Researcher: The target is the XisI protein from Thiothrix subterranea.

Target sequence: METPVAFYQRCIKQILSKYGTLKTDDSETELIFDDERMRYLVMWLGWRGHKRIHECAIHIDIVDEQIVIQWNDTEELLDETLMEMGVPKTAICLGTIPPEFRAATLPEESSLYQKAA

Starting binder: MSRRERNLREAEKLAREMRKIMEEYYGKDEEDRKKFKKNFKKAKRVVKGLGIKSLDYLFSELEKAFEGDDRDPRHFHGLVLNFINSARFLIRNR

Modelled complex:
């Protein structure tokens, strides 16, 4: 019934909603959920005196049916929590490293054999 | 001990070391700065010993961020936590 991407969106929003009502003396969280572009963020916004607080706590994208963890400065083990909710490990990747370091989908075999000497 | 168990142990060991460094960074006196530098060097050796190129990259980016002039302690706290979470991912899935 639910597509994999729709399932991932629901899981991500469920995890991130835990952060939706957090406040400190000088800041509060803002949830930004964009299902159309598949972008999900938790932001800290506020003011410490005249200093602007504007920081991302969590940033997750869905790209090509994969969950991409772009940023996480919380105590949440996002990949573990997603897997506990039923998201396959293979659907989760890390966006904080350059693409050449990430586990890619299987490279096209003919493409590998054509690289320059 | 299995490779998975070793990876988990190594990831949590690095996470603990990085949390100590984060706490020391918020210290404002010379003693805390001295501990920070010492423990940061130790963490570098641990990271290098793991032999994961993507983790070496992430640690070097963290080093650059600490050497910048515009330092907000809250920002650096986030950088270290993000590093910890990325490192856990990389070590556990290598």
């Amino acid at each position: 019934m639910e597509t994999p991407v729709a399932f991932y969106q629901r899981c991500i929003k469920q995890i991130l909603s835990k952060y939706g009502t957090l406040k400190t003396d000088d800041s509060e969280t803002e949830l930004i959920f964009d299902d159309e572009r598949m972008r999900y963020l938790v932001m800290w916004l506020g003011w410490r005196g005249h200093k602007r607080i504007h920081e991302c706590a969590i940033h997750i994208d869905i790209v090509d049916e994969q969950i991409v963890i772009q940023w996480n400065d919380t105590e949440e083990l996002l990949d573990e929590t997603l897997m506990e909710m039923g998201v396959p490990k293979t659907a989760i990747c890390l966006g904080t490293i350059p693409p050449e370091f990430r586990a890619a989908t299987l490279p096209e075999e003919s493409s590998l054999y054509q690289k320059a000497a | 001990m299995s490779r998975r168990e070793r990876n988990l142990r190594e990831a949590e060991k690095l996470a603990r070391e990085m949390r100590k460094i984060m706490e020391e960074y918020y210290g404002k006196d010379e003693e805390d700065r001295k501990k920070f530098k010492k423990n940061f060097k130790k963490a570098k050796r641990v990271v290098k010993g793991l032999g994961i190129k993507s983790l070496d990259y992430l640690f070097s980016e963290l080093e650059k961020a600490f050497e910048g002039d515009d330092r907000d302690p809250r920002h650096f706290h986030g950088l270290v936590l993000n590093f910890i979470n990325s490192a856990r991912f990389l070590i556990r899935n290598r």

Modeller: All structures and substitution effects here are computed predictions, not measurements.

Researcher: Binder Ser54, in helix 3, rests against the target's Ile97 and Phe101. What does S54D do?

Modeller: The ranking hardly moves, so the starting design remains the current lead. Aspartate keeps Ile97 but loses Phe101, suggesting that this contact matters little.

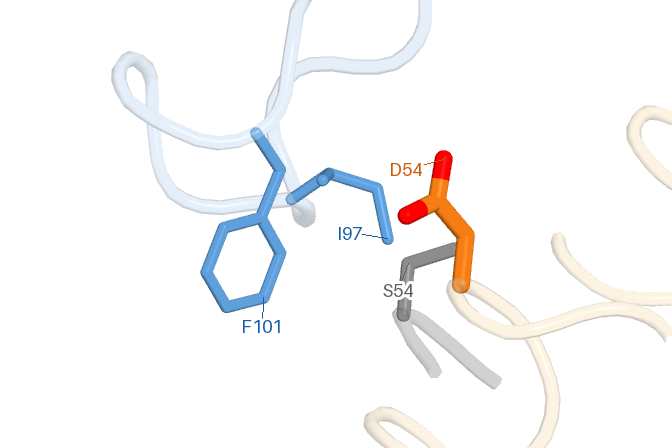
S54D beside target Ile97 and Phe101, with the old side chain gray, the new one orange and target residues blue. The close-ups each come from a single predicted structure, whose polar contacts are dashed; some don't hold up in repeat predictions, and the text doesn't count them.

Researcher: Phe89, in helix 4, lies against target Asp79, Ile92, Cys93 and Leu94. How about F89Q?

Modeller: It ranks worse. Glutamine retains only Asp79 and Leu94, and binder Asn93 loses its hydrogen bond to target Lys89. A flexible polar chain probably fills this largely hydrophobic patch poorly.

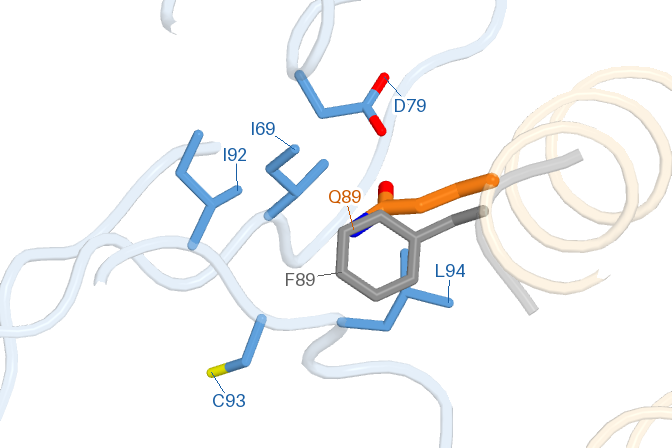
F89Q with target Asp79, Ile92, Cys93 and Leu94.

Researcher: And L79Q, where the helix 4 leucine meets target Trp71?

Modeller: Essentially a tie, so leucine stays. Glutamine only grazes Trp71, which suggests that close packing here is dispensable.

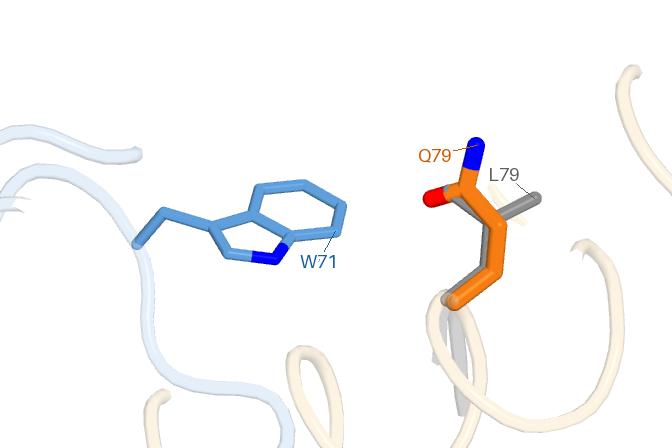
L79Q beside target Trp71.

Researcher: Take K53M, N82Y and N85H together. Lys53 touches target Phe101. In helix 4, Asn82 touches target Trp71, both asparagines hydrogen-bond to the target backbone at Asn72, and Asn85 also does so at Thr74.

Modeller: This mutant ranks far worse and has no reliable placement on the target. Bulky rings may disrupt those backbone bonds, but no single substitution can be blamed.

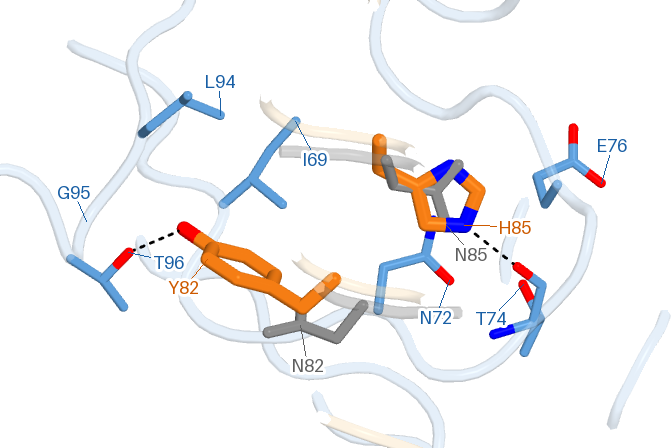
N82Y and N85H near target Asn72, Thr74 and Thr96.

Researcher: What about R19E, R88K and L90F? Arg19, in helix 1, forms a salt bridge with target Glu75. In helix 4, Arg88 meets target Leu77, and Leu90 meets target Leu94 and Ile97.

Modeller: They rank far worse, leaving the binding geometry uncertain. Glutamate might repel Glu75, and phenylalanine might crowd its neighbours.

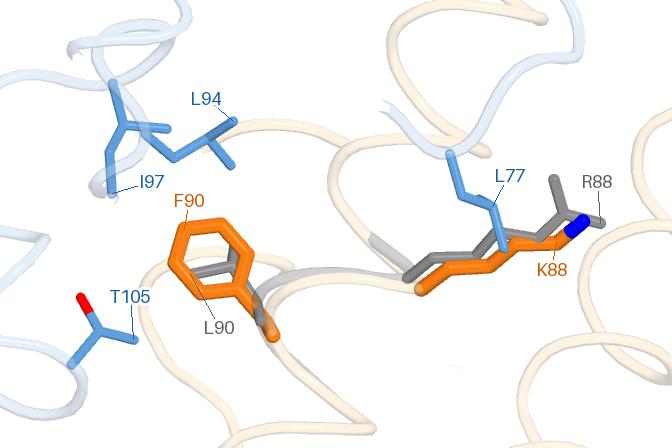
L90F and R88K with target Leu77, Leu94 and Ile97.

Researcher: And R19F, Y57F and S86F? Arg19 pairs with target Glu75, Tyr57 lies against target Pro98 and Phe101, and Ser86 hydrogen-bonds to target Thr96.

Modeller: The result is far worse, with no dependable arrangement to read contacts from. Phenylalanine can supply neither the salt bridge nor the hydrogen bond, which may contribute.

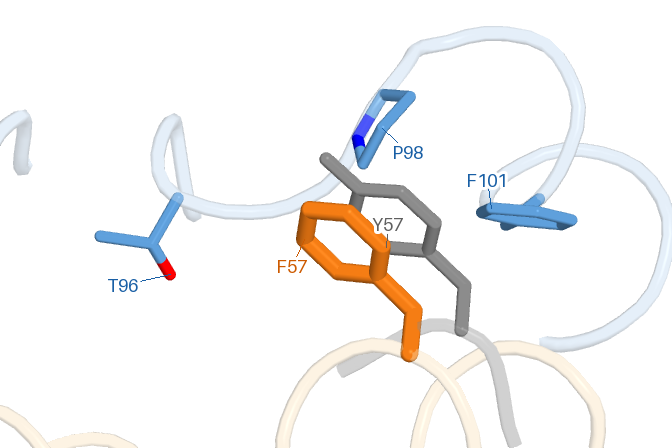
Y57F near target Thr96, Pro98 and Phe101.

Researcher: Back to binder Leu79, against target Trp71. What does L79F give?

Modeller: About the same ranking, so it is not kept. Phenylalanine also sits against Trp71, apparently gaining nothing from being aromatic.

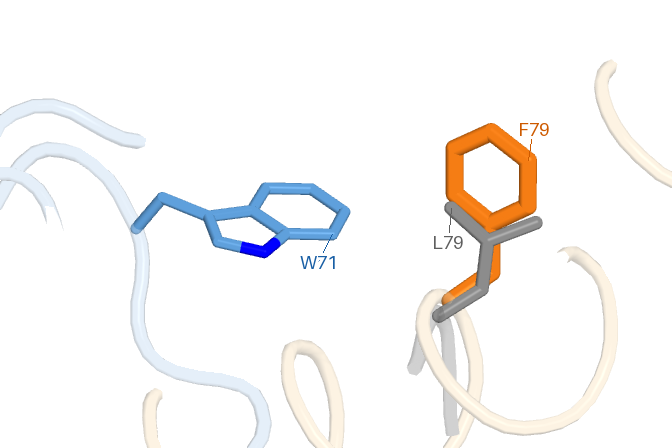
L79F beside target Trp71.

Researcher: How does S86D fare, changing the helix 4 serine that bonds to target Thr96?

Modeller: It ranks better and becomes the current lead. Aspartate preserves the hydrogen bond and adds contact with target Leu94. Its extra reach, and a carboxylate that readily accepts hydrogen bonds, probably suit this spot.

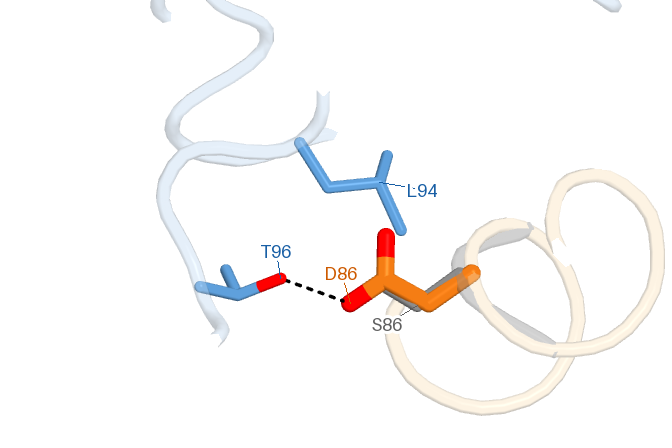
S86D with target Leu94 and Thr96.

Researcher: Lys28 sits in a binder loop, without lasting target contact. What about K28E?

Modeller: It ranks level with the current lead, and lysine stays. Glutamate makes no lasting contact either, which probably explains why reversing the charge matters so little.

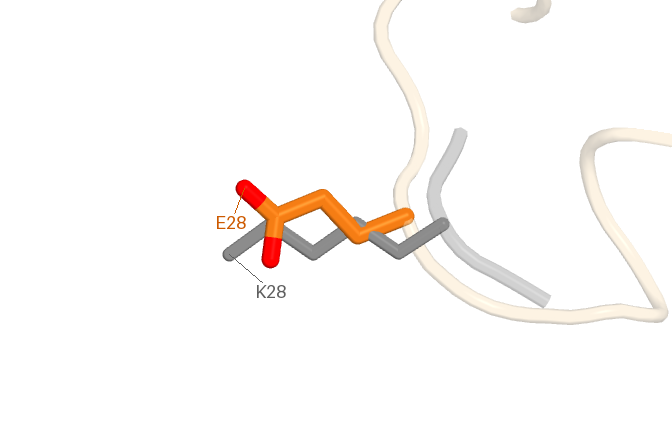
K28E, with no target residue near enough to draw.

Researcher: Consider S54R, R74I and F89W. Ser54 meets target Ile97 and Phe101, and Phe89 covers the patch around target Ile92. Arg74, in helix 4, touches target Ile53 and forms a salt bridge with Glu55, near the target's like-charged Arg48.

Modeller: That combination ranks far worse. Arg54 loses Ile97, Ile74 loses Ile53 and the salt bridge, and Trp89 hydrogen-bonds to target Asp79 but loses Ile92. Binder Lys53 also leaves Phe101. Any of these losses could contribute.

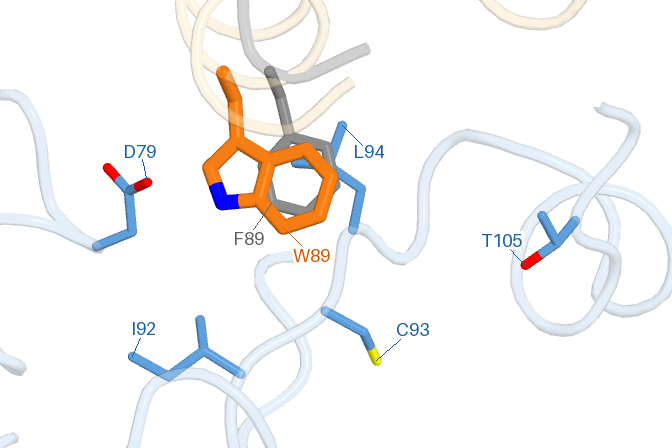
F89W with target Asp79, Ile92, Cys93 and Leu94.

Researcher: What of S54E, H77R and R88Y? Ser54 touches target Ile97 and Phe101, His77 in helix 4 has no regular partner, and Arg88 touches target Leu77.

Modeller: This mutant ranks better, so all three join Asp86 in the current lead. Glu54 and Tyr88 keep the same partners and Arg77 still has none, so the contacts don't explain the gain. Tyrosine may suit hydrophobic Leu77, but its effect isn't isolated.

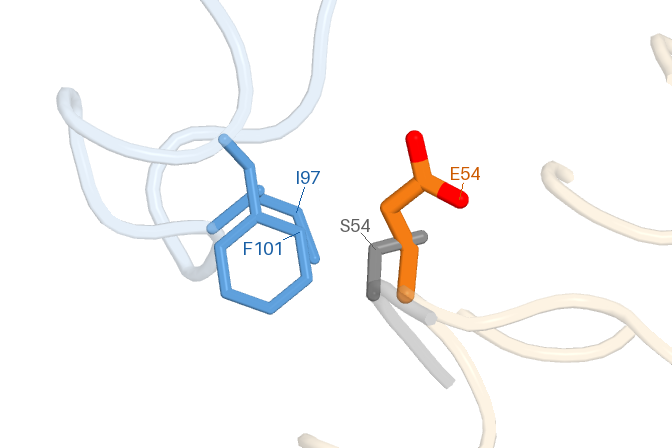
S54E beside target Ile97 and Phe101.

Researcher: And L58I, R74G and F89Y? Leu58, in helix 3, meets target Thr96 and Ile97, Arg74 pairs with target Glu55, and Phe89 covers the Ile92 patch.

Modeller: They rank worse. Ile58 only brushes its partners, as Gly74 does Glu55. Tyr89 trades packing against target Ile92 and Cys93 for a hydrogen bond to the Ile92 backbone. Looser packing and the missing salt bridge are plausible causes.

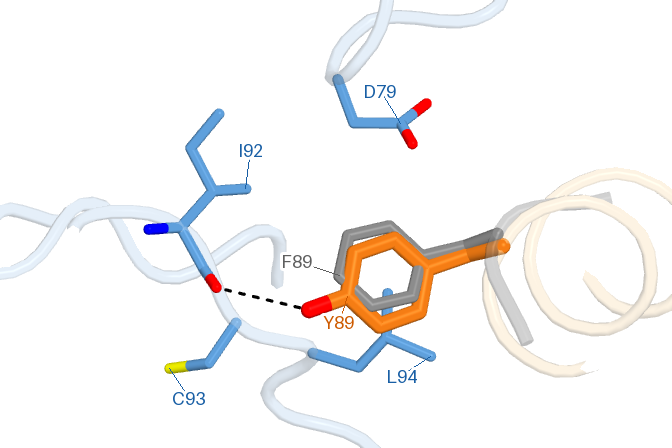
F89Y with target Asp79, Ile92, Cys93 and Leu94.

Researcher: How about E54V, N82T and N85H? Glu54 lies on target Ile97 and Phe101, while the asparagines hold the target backbone at Asn72 and Thr74.

Modeller: The ranking is far worse. Val54 keeps its partners and Thr82 still bonds to Asn72, but His85 bonds to the backbone of target Leu78 instead. Binder His75 gains target Trp71 and binder Arg77 pairs with target Asp73, while the binder loses its Lys53 contact and Arg74 salt bridge. The interface seems to shift unfavorably.

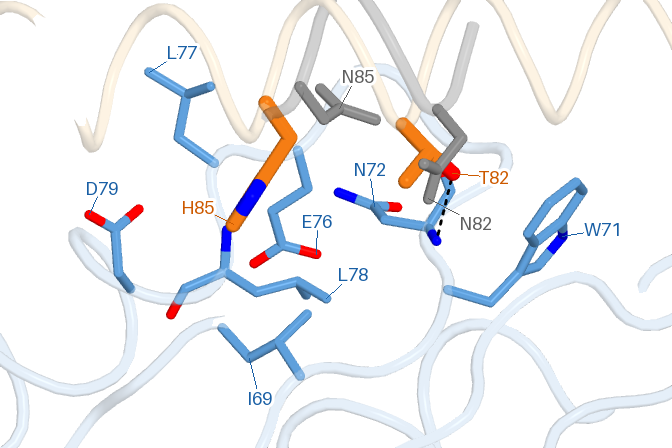
N85H and N82T near target Trp71, Asn72, Leu77 and Leu78.

Researcher: Suppose E54Q, N82Q and F89L. On the target, Glu54's partners are Ile97 and Phe101, Asn82's are Trp71 and Asn72, and Phe89's form the Ile92 patch.

Modeller: This ranks far worse than the current lead. Gln54 loses Phe101, and Gln82 keeps the Asn72 backbone bond while reaching target Thr96. Leu89 misses target Ile92 and Cys93, as glutamine does there, which may explain part of the drop.

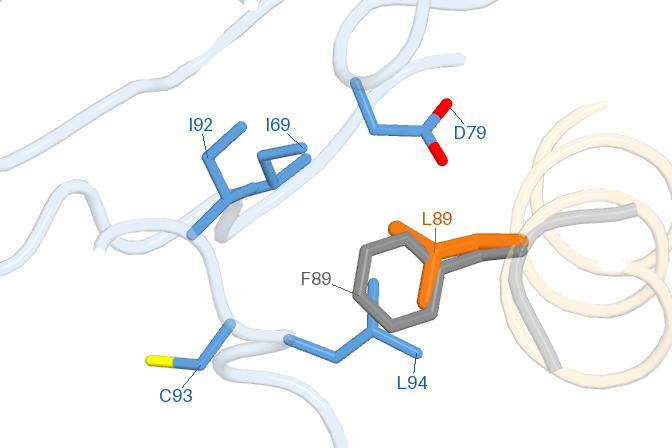
F89L with target Asp79, Ile92, Cys93 and Leu94.

Researcher: What happens with E54P, R74Y and L90F? Glu54 meets target Ile97 and Phe101, Arg74 pairs with target Glu55, and Leu90 now touches only target Leu94.

Modeller: The mutant ranks far worse. Pro54 keeps its contacts but may strain helix 3. Tyr74 swaps the salt bridge for a hydrogen bond to target Arg48, and Phe90 adds Ile97. Binder Asn85 loses packing against target Asn72, as does Phe89 against target Ile92 and Cys93, so several causes are possible.

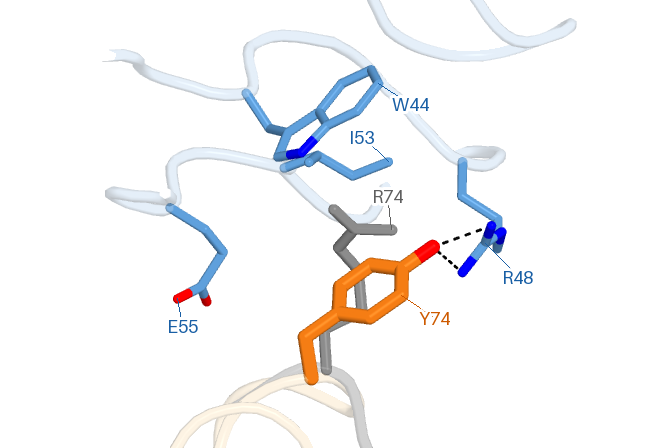
R74Y among target Trp44, Arg48, Ile53 and Glu55.

Researcher: And L90F alone, replacing the leucine against target Leu94?

Modeller: Even alone, it ranks far worse. Phenylalanine keeps Leu94 and adds target Ile97 and Gln114, but binder Phe89 again loses Ile92 and Cys93. The larger ring probably displaces its neighbour, and may also hurt the combinations containing it.

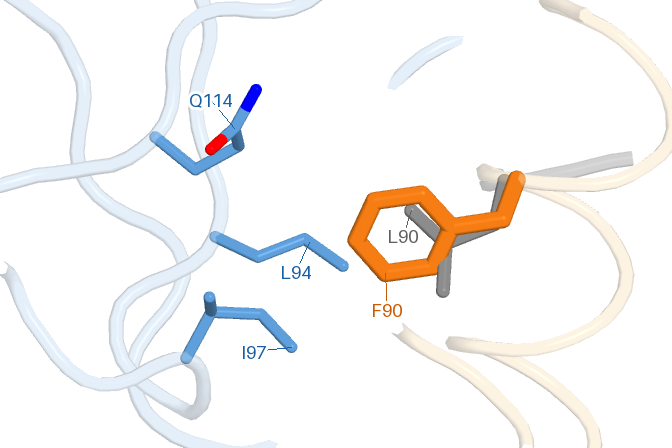
L90F with target Leu94, Ile97 and Gln114.

Researcher: What does F89V do, where phenylalanine spans target Asp79, Ile92, Cys93 and Leu94?

Modeller: It ranks worse. Valine reaches only Asp79 and Leu94, suggesting that being hydrophobic is insufficient without the ring's size and shape.

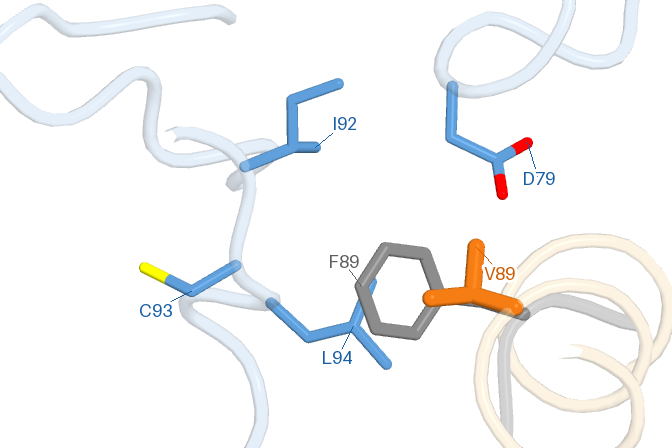
F89V with target Asp79, Ile92, Cys93 and Leu94.

Researcher: Which design ranks best overall?

Modeller: The one carrying S54E, H77R, S86D and R88Y. It ranks better than the start, and its interface is predicted with confidence.

Final binder: MSRRERNLREAEKLAREMRKIMEEYYGKDEEDRKKFKKNFKKAKRVVKGLGIKELDYLFSELEKAFEGDDRDPRHFRGLVLNFINDAYFLIRNR

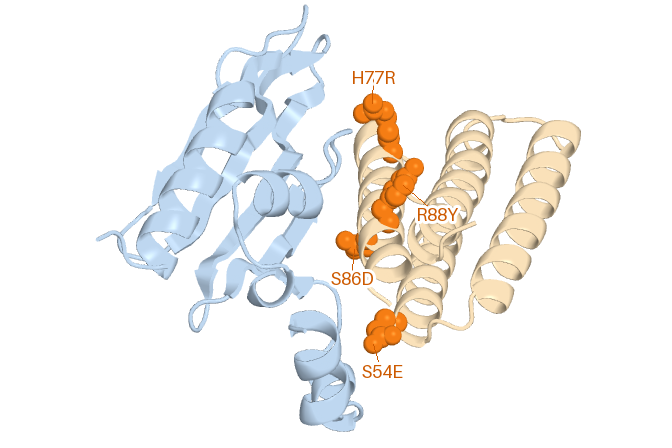
The final complex, with the target pale blue, the binder pale orange and side chains that differ from the start as orange spheres.

Researcher: What does this target want from a binder?

Modeller: The predictions favor an interface carried by helix 4, with helix 3 covering target Ile97 and Phe101. The clearest preferences are aspartate at binder position 86, bonding to target Thr96, phenylalanine at 89, reaching target Ile92 and Cys93, and leucine rather than phenylalanine at 90.

Evidence from combined substitutions is less certain. It favors keeping binder Asn82 and Asn85 for backbone hydrogen bonds, and Arg19 and Arg74 opposite target glutamates. Binder Glu54, Arg77 and Tyr88 help as a group, while positions 28 and 79 tolerate the substitutions tried.

The predictions argue against removing those polar anchors, or gaining new contacts at the cost of the fit around binder Phe89.